# Substitutions in an antibody Fv against ribosomal protein S27A

The target is 40S ribosomal protein S27A from Pentapetalae, possibly a single domain of it.

Target sequence: MHKYDEALQEGMCCVVNGIFVKTSSGKTIALEVKCSDTIGNVKAMIQNKEGISPDEQVVIFNKMVPEDIDTLTYFYIKNESTLTLITKSKGDANICPDL

Starting Fv, numbered sequentially along each chain: VH: QVQLQQPGTELVKPGASVKLSCKASGYDFTYSDMHWVKQRPGQGLEWIGHIYPLIGLTNYNEKFKRMATLTVDKSSSTAYMQLSSLTSEDSAVYYCARPLGSGTTELHYWGQGTSVTVSS VL: EIQMTQTTSSLSASLGDRVTISCRASQDVHKRVNWYQQKPDGTVKLLIYYASNLHSGVPSRFSGSGSGTDYSLTISNLEQEDIATYFCQQFGPLSSTFGGGTKLEIK

In silico complex, binder last:
Amino acid sequence: MHKYDEALQEGMCCVVNGIFVKTSSGKTIALEVKCSDTIGNVKAMIQNKEGISPDEQVVIFNKMVPEDIDTLTYFYIKNESTLTLITKSKGDANICPDL
Amino acid sequence: QVQLQQPGTELVKPGASVKLSCKASGYDFTYSDMHWVKQRPGQGLEWIGHIYPLIGLTNYNEKFKRMATLTVDKSSSTAYMQLSSLTSEDSAVYYCARPLGSGTTELHYWGQGTSVTVSS
Amino acid sequence: EIQMTQTTSSLSASLGDRVTISCRASQDVHKRVNWYQQKPDGTVKLLIYYASNLHSGVPSRFSGSGSGTDYSLTISNLEQEDIATYFCQQFGPLSSTFGGGTKLEIK
Repeated sequence: MHKYDEALQEGMCCVVNGIFVKTSSGKTIALEVKCSDTIGNVKAMIQNKEGISPDEQVVIFNKMVPEDIDTLTYFYIKNESTLTLITKSKGDANICPDL
Repeated sequence: QVQLQQPGTELVKPGASVKLSCKASGYDFTYSDMHWVKQRPGQGLEWIGHIYPLIGLTNYNEKFKRMATLTVDKSSSTAYMQLSSLTSEDSAVYYCARPLGSGTTELHYWGQGTSVTVSS
Repeated sequence: EIQMTQTTSSLSASLGDRVTISCRASQDVHKRVNWYQQKPDGTVKLLIYYASNLHSGVPSRFSGSGSGTDYSLTISNLEQEDIATYFCQQFGPLSSTFGGGTKLEIK
């Protein structure tokens, strides 16, 4: 392994290793994450900690509603960024079936 | 079935404003993005902006920021786009469209479009 | 703003041909590219999402490819019903941009 290759890999390292999620109840959750994690991964972590199904989660960051496949770094989510979680209301849904 | 209903035509004088509607049915309006797209006669599609109805979150194409305002009325499942200070270059068909899935931008459902004519 | 360029505005081909429509982004869009078909009556349909995923109900003769700044839509075994204008679209965190469109005609 060349010395230059190691330095290049280190220079491309993502600096995201921890983020916060503020829930609708006002609780703040700390998550251990990495650059390659997606919003879908974050929703799964929230499910593990809070028992909220990913299908009921709306994650918001900086005026954006990312898709589940979006990586944290693509959305400019940095180390110690705070995401907002809104949980879909269970009482809202007598909407007609979708597709 | 998912449907996006738009009025067919609007006639407007230069310098005036118009408020276009897009009435949604067949899905959970509050938790789905709504996008707006412009198409001048014989020309391509231009993305105007979007609104996420739950919290009124909007982002706009810079070209349209000063003239377009997106709003919703969640109780009637209706999205609105107000266009102000209209010129003849704003004569176009304006579509509302929504993504297939929550939090996505692949626009699967399209309204029929409202044809706006700006003439003196 | 990210520009999406379809340098070919009009393309003529024969029935049964394989055609490729190109789209270039002004910067890397990380495969966040959709393709749309607009029929002469104005009807718009989604064909391809995320550069290469075929949308449900779209014929398998349509395919998408690309990465970085260069993307393409391929139609194999061209059929009469494929007469339309084709648009690429990039989507990002804050905005979206369409290409200028490529009108496909049967000669």

None of these binders has been made or assayed, so all structures and effects on binding are predictions.

(1) Heavy-chain Y31H, in CDR-H1, lowers predicted affinity relative to the starting Fv, which remains the baseline. The tyrosine rests against target V58 and K88 and hydrogen-bonds to the backbone of target S89. Histidine is smaller and more polar and may be unable to do both jobs, although the variant cannot be placed reliably enough to confirm this.

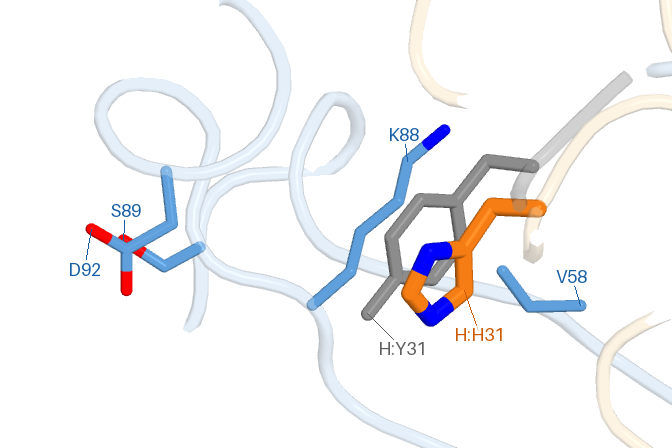
Heavy-chain Y31H near target V58, K88 and S89, with the old side chain in gray, the new one in orange and target residues in blue. Dashes in these pictures mark polar contacts in a single prediction; only those that persist from model to model count as bonds in the text.

(2) Heavy-chain Y109F, in CDR-H3, is predicted to be neutral and is not retained. Neither ring makes a consistent target contact, so the lost hydroxyl probably matters little. Heavy-chain I55 gains packing against target I60, without evident benefit.

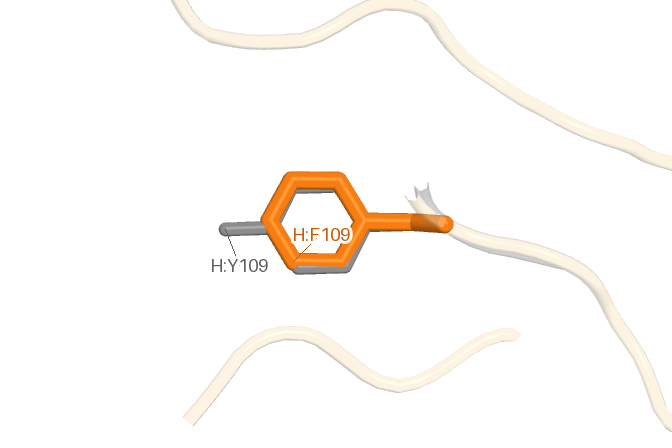
Heavy-chain Y109F, with no target residue close enough to show.

(3) Light-chain P93R, in CDR-L3, raises predicted affinity and gives a new baseline. Proline packs against target M64, Y74 and F75. Arginine keeps these contacts, extends to target Y76, and hydrogen-bonds to both Y76 and the Y74 backbone. Its long side chain appears to suit this aromatic patch by combining packing surface with hydrogen-bond donors that proline lacks. Light-chain R32 also gains a hydrogen bond to target Y74.

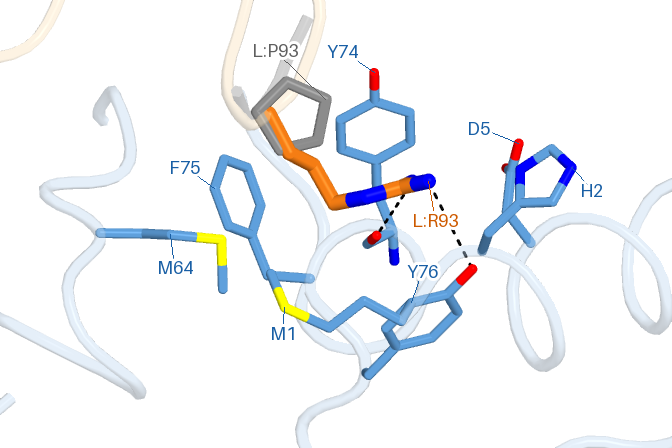
Light-chain P93R with target M64, Y74, F75 and Y76.

(4) Heavy-chain Y31L with light-chain R32K is predicted to be strongly deleterious, and both are discarded. In the baseline, R32 of CDR-L1 forms a salt bridge with target D70 and both packs against and hydrogen-bonds to target Y74. Lysine keeps the charge but lacks the flat guanidinium group, while leucine removes the ring and hydroxyl of Y31. The binding mode is unresolved, and either substitution could be responsible.

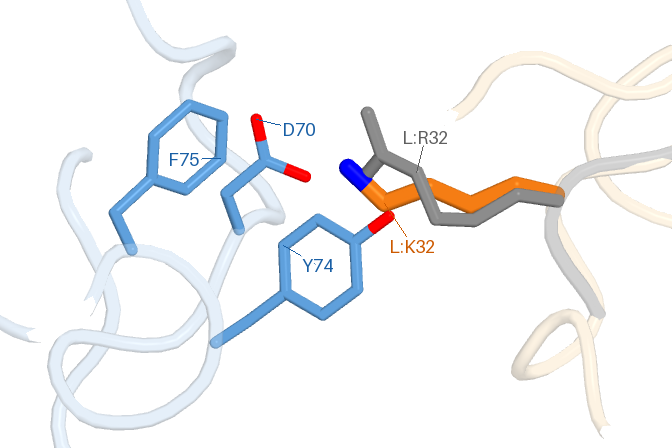
Light-chain R32K with target D70, Y74 and F75.

(5) With heavy-chain L57E and light-chain H30R, predicted affinity is much lower and the baseline stands. L57, in CDR-H2, packs against target K63, while H30, in CDR-L1, only grazes target Y74. Glutamate might be expected to pair with the lysine, but no dependable complex emerges. Adding charge at these sites may disrupt packing, though the two effects cannot be separated.

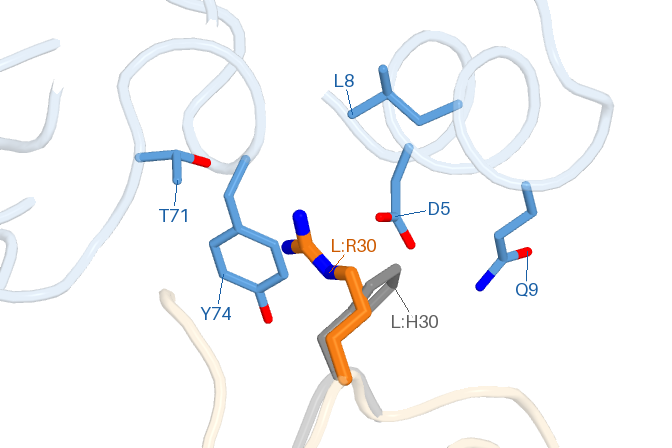
Light-chain H30R with target D5, L8 and Y74.

(6) Heavy-chain T105K with light-chain H30L is predicted to be beneficial, and both enter the baseline. K105, in CDR-H3, keeps the backbone hydrogen bond that threonine makes to target E67. L30 packs against the helical target residue Y74, which histidine scarcely reaches. This added nonpolar contact is a plausible source of the gain, but neither substitution is isolated. The gain comes despite two lost hydrogen bonds, from heavy-chain Y31 to target S89 and from the heavy-chain T104 backbone to target E67.

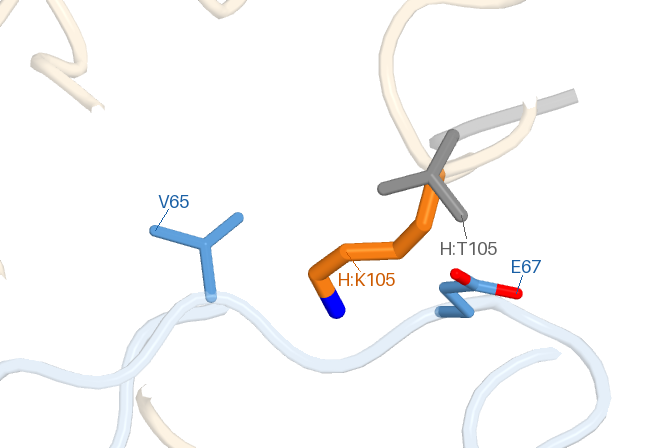
Heavy-chain T105K with target V65 and E67.

(7) Heavy-chain G103T, in CDR-H3, leaves predicted affinity essentially unchanged, so the baseline keeps glycine. Threonine packs against target V65, whereas glycine only brushes target E67. The extra contact brings no clear advantage.

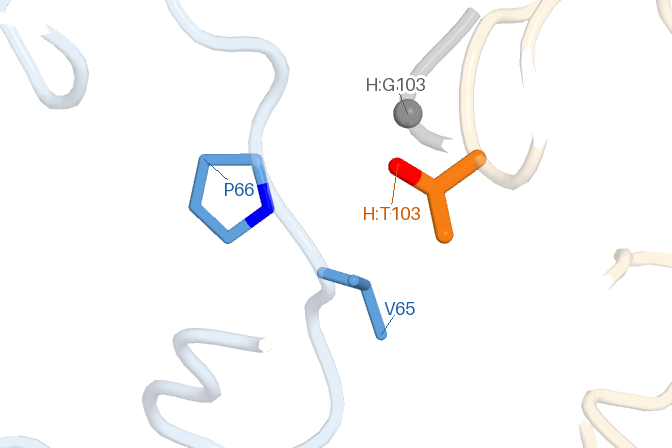
Heavy-chain G103T with target V65 and P66.

(8) Predicted affinity is far lower for heavy-chain Y31R, which is rejected. Tyrosine's packing against target V58 and K88 gives way to a positive charge close to K88, and the Fv binds in a different orientation. Repulsion probably contributes. Together with the histidine and leucine variants, this suggests that the site prefers a large, uncharged aromatic ring.

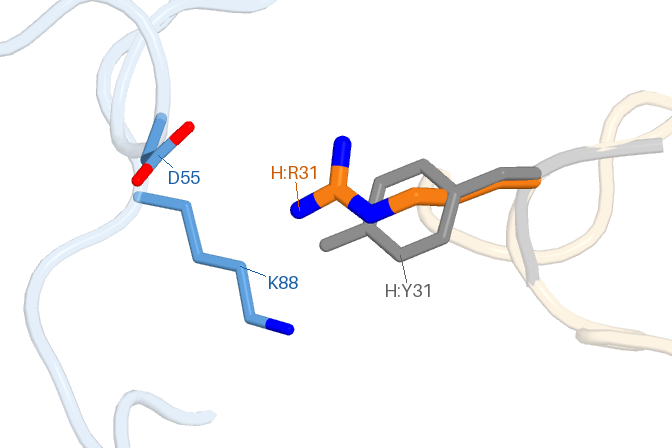
Heavy-chain Y31R with target D55 and K88.

(9) Light-chain D28E with light-chain R93K is predicted to be deleterious, and neither is kept. Position 28, in CDR-L1, has no stable target contact with either side chain. K93 still packs against target Y76 but loses arginine's hydrogen bonds and its packing against target M64, Y74 and F75, and the Fv shifts. These losses make R93K the likelier cause and suggest that positive charge alone is insufficient here.

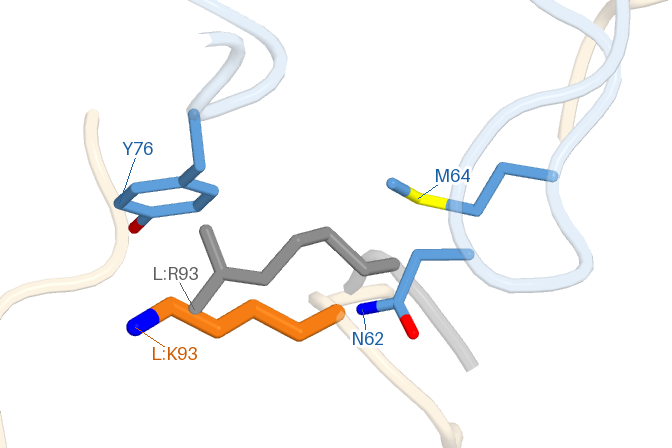
Light-chain R93K with target N62, M64 and Y76.

(10) Combining heavy-chain Y52V and light-chain R32N sharply lowers predicted affinity, leaving the baseline as it is. Y52, in CDR-H2, lies against target V58 and V65, while R32 pairs with target D70 and packs against Y74. Both replacements are shorter, and asparagine cannot form a salt bridge. Either could weaken an anchor, but the modelled complex is too uncertain to assign the loss.

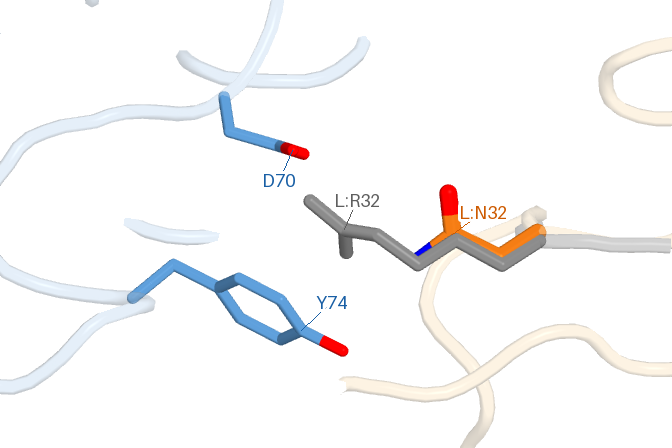
Light-chain R32N with target D70 and Y74.

(11) Heavy-chain K105L with light-chain G92K is predicted to be highly deleterious and is dropped. Position 105 loses its backbone hydrogen bond to target E67 and has no other consistent contact. Position 92, in CDR-L3, trades a marginal contact with target Y74 for one with Y76. The Fv adopts a different binding mode, perhaps because one or both substitutions reshape a loop.

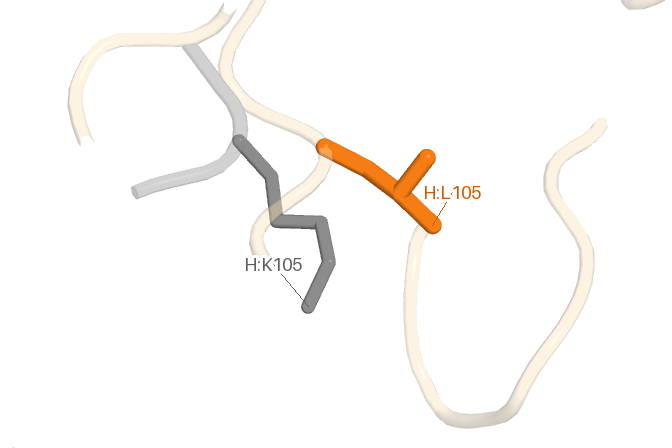
Heavy-chain K105L, with no target residue close enough to show.

(12) Heavy-chain L54Q, in CDR-H2, has lower predicted affinity than the baseline and is not adopted. Both side chains pack against target I86, but this hydrophobic strand residue presumably suits leucine better than a polar amide. The Fv shifts, and heavy-chain I55 gains contact with target I86 while heavy-chain N59 hydrogen-bonds to the target K63 backbone. These additions evidently do not compensate.

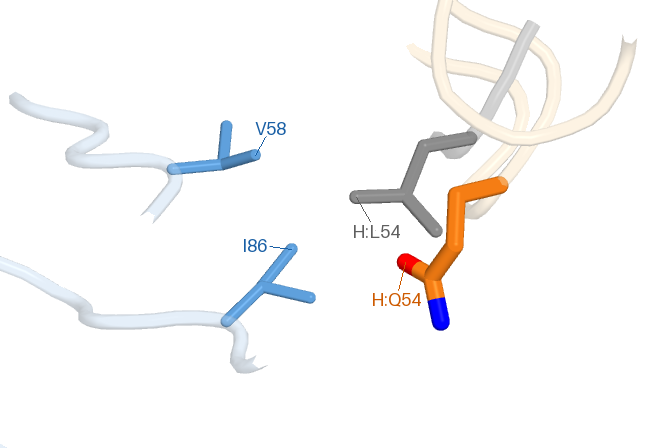
Heavy-chain L54Q with target V58 and I86.

(13) For heavy-chain E106Q with light-chain K31Y, predicted affinity is higher, and the pair is carried forward. Y31, in CDR-L1, packs against target Y4, giving an aromatic contact where lysine has no lasting one. The Fv shifts, and light-chain Y50 gains a hydrogen bond to target D70. Position 106, in CDR-H3, has no regular contact before or after, although glutamine removes a negative charge that lies near target E67 in the starting complex. Either substitution may contribute.

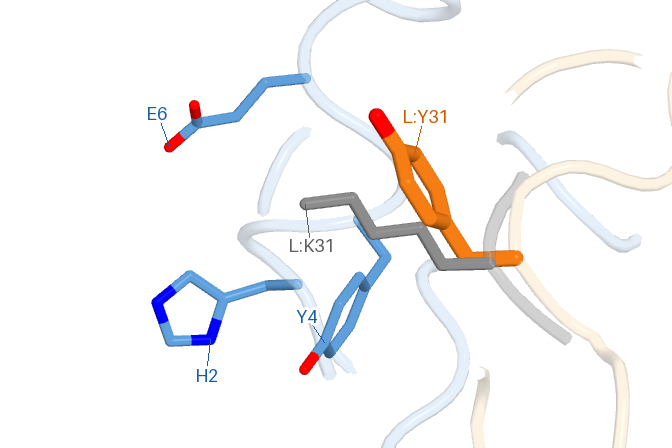
Light-chain K31Y with target H2, Y4 and E6.

(14) Light-chain F91Y, in CDR-L3, is predicted to be deleterious, so phenylalanine stays. It makes only marginal contact with target Y74, and tyrosine adds an equally marginal one with target E67. Meanwhile, light-chain Y50 loses its hydrogen bond to target D70. In this setting the hydroxyl may disturb its neighbors without finding a good partner.

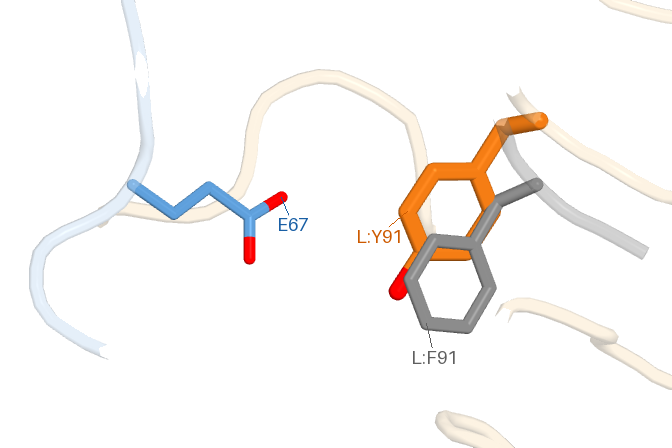
Light-chain F91Y with target E67.

(15) Heavy-chain D28T with heavy-chain G103T increases predicted affinity, and both join the baseline. Position 28, in CDR-H1, remains without a stable contact, and position 103 still only brushes target E67. The gains lie elsewhere in the heavy chain: I55 packs against target I86, T104 packs against target V65, and K105 hydrogen-bonds to the V65 backbone. An indirect effect on loop shape is plausible. G103T alone is predicted to be neutral in variant 7, but the baseline differs, so D28T cannot take sole credit.

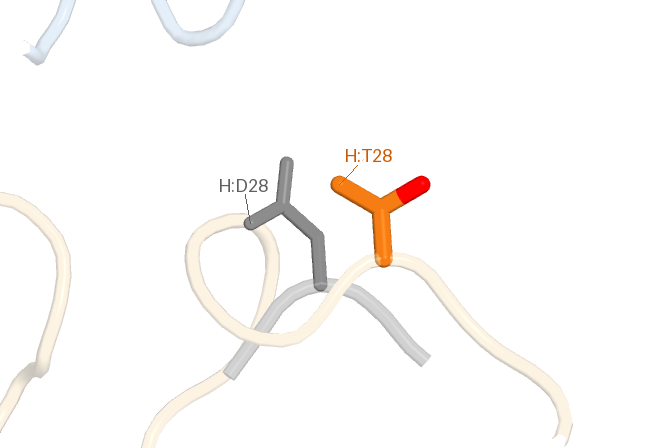
Heavy-chain D28T, with no target residue close enough to show.

(16) Heavy-chain D33S with light-chain F91Y is predicted to be neutral and is not retained. Position 33, in CDR-H1, has no consistent contact either way, but light-chain Y91 now packs against and hydrogen-bonds to target E67. As the Fv shifts, heavy-chain S102 gains a hydrogen bond to target K88, and heavy-chain Y52 and T103 gain packing against target V65. However, Y52 leaves target V58, and heavy-chain T104 loses its V65 packing and its backbone hydrogen bond to E67. Gains and losses appear to cancel.

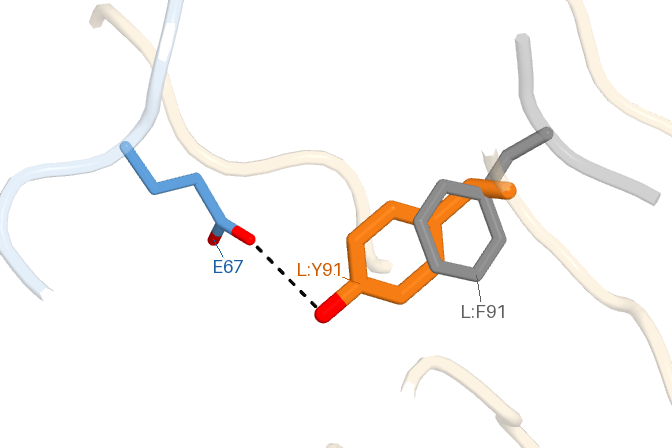
Light-chain F91Y, in the variant that also carries heavy-chain D33S, with target E67.

(17) Light-chain F91Y alone gives much lower predicted affinity on this baseline and is rejected. Tyrosine only skims target E67 and Y74, and the Fv shifts. Contacts are lost between heavy-chain I55 and target I86, heavy-chain N59 and target K63, and light-chain L30 and target L8. Comparison with variant 16 indicates that D33S offsets the penalty, possibly by allowing an arrangement in which the hydroxyl reaches E67.

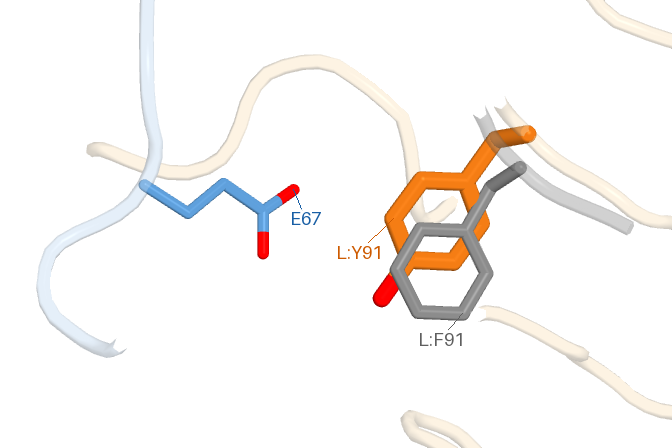
Light-chain F91Y with target E67.

The best design is variant 15, which carries heavy-chain D28T, G103T, T105K and E106Q and light-chain H30L, K31Y and P93R. Its predicted affinity is far higher than that of the starting Fv, and its interface is modelled with moderate confidence.

Final Fv: VH: QVQLQQPGTELVKPGASVKLSCKASGYTFTYSDMHWVKQRPGQGLEWIGHIYPLIGLTNYNEKFKRMATLTVDKSSSTAYMQLSSLTSEDSAVYYCARPLGSTTKQLHYWGQGTSVTVSS VL: EIQMTQTTSSLSASLGDRVTISCRASQDVLYRVNWYQQKPDGTVKLLIYYASNLHSGVPSRFSGSGSGTDYSLTISNLEQEDIATYFCQQFGRLSSTFGGGTKLEIK

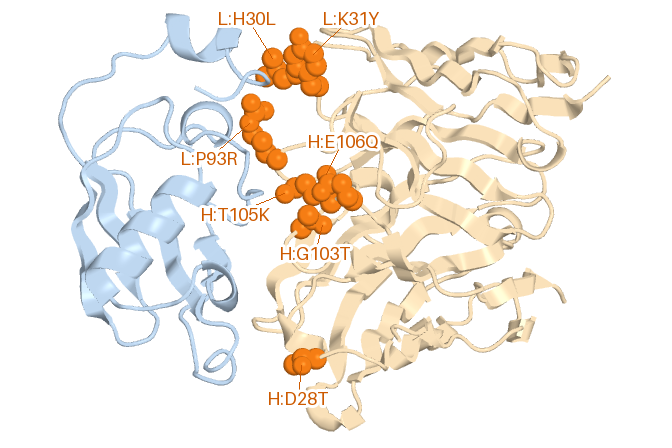
The final complex, with the target in pale blue, the binder in pale orange and side chains that differ from the start as orange spheres.

The predictions favor two light-chain arginines around target Y74. R93 spans target M64 and Y74 to Y76 with packing and hydrogen bonds, while R32 packs against Y74 and pairs with target D5 and D70. Nearby, the favored design places light-chain L30 against target L8 and Y74, and light-chain Y31 and Y50 against target Y4.

In the heavy chain, the predictions favor aromatic Y31 and Y52 against target K88 and V58, and nonpolar L54, I55 and L57 against target I86, I60 and K63. Heavy-chain T104 and K105 hold target V65 and E67, largely through hydrogen bonds involving backbone atoms.

The predictions argue against histidine or arginine at heavy-chain 31, glutamine at heavy-chain 54, and tyrosine at light-chain 91 without heavy-chain D33S. They also disfavor replacing either light-chain arginine, even with lysine, although that evidence comes only from paired substitutions.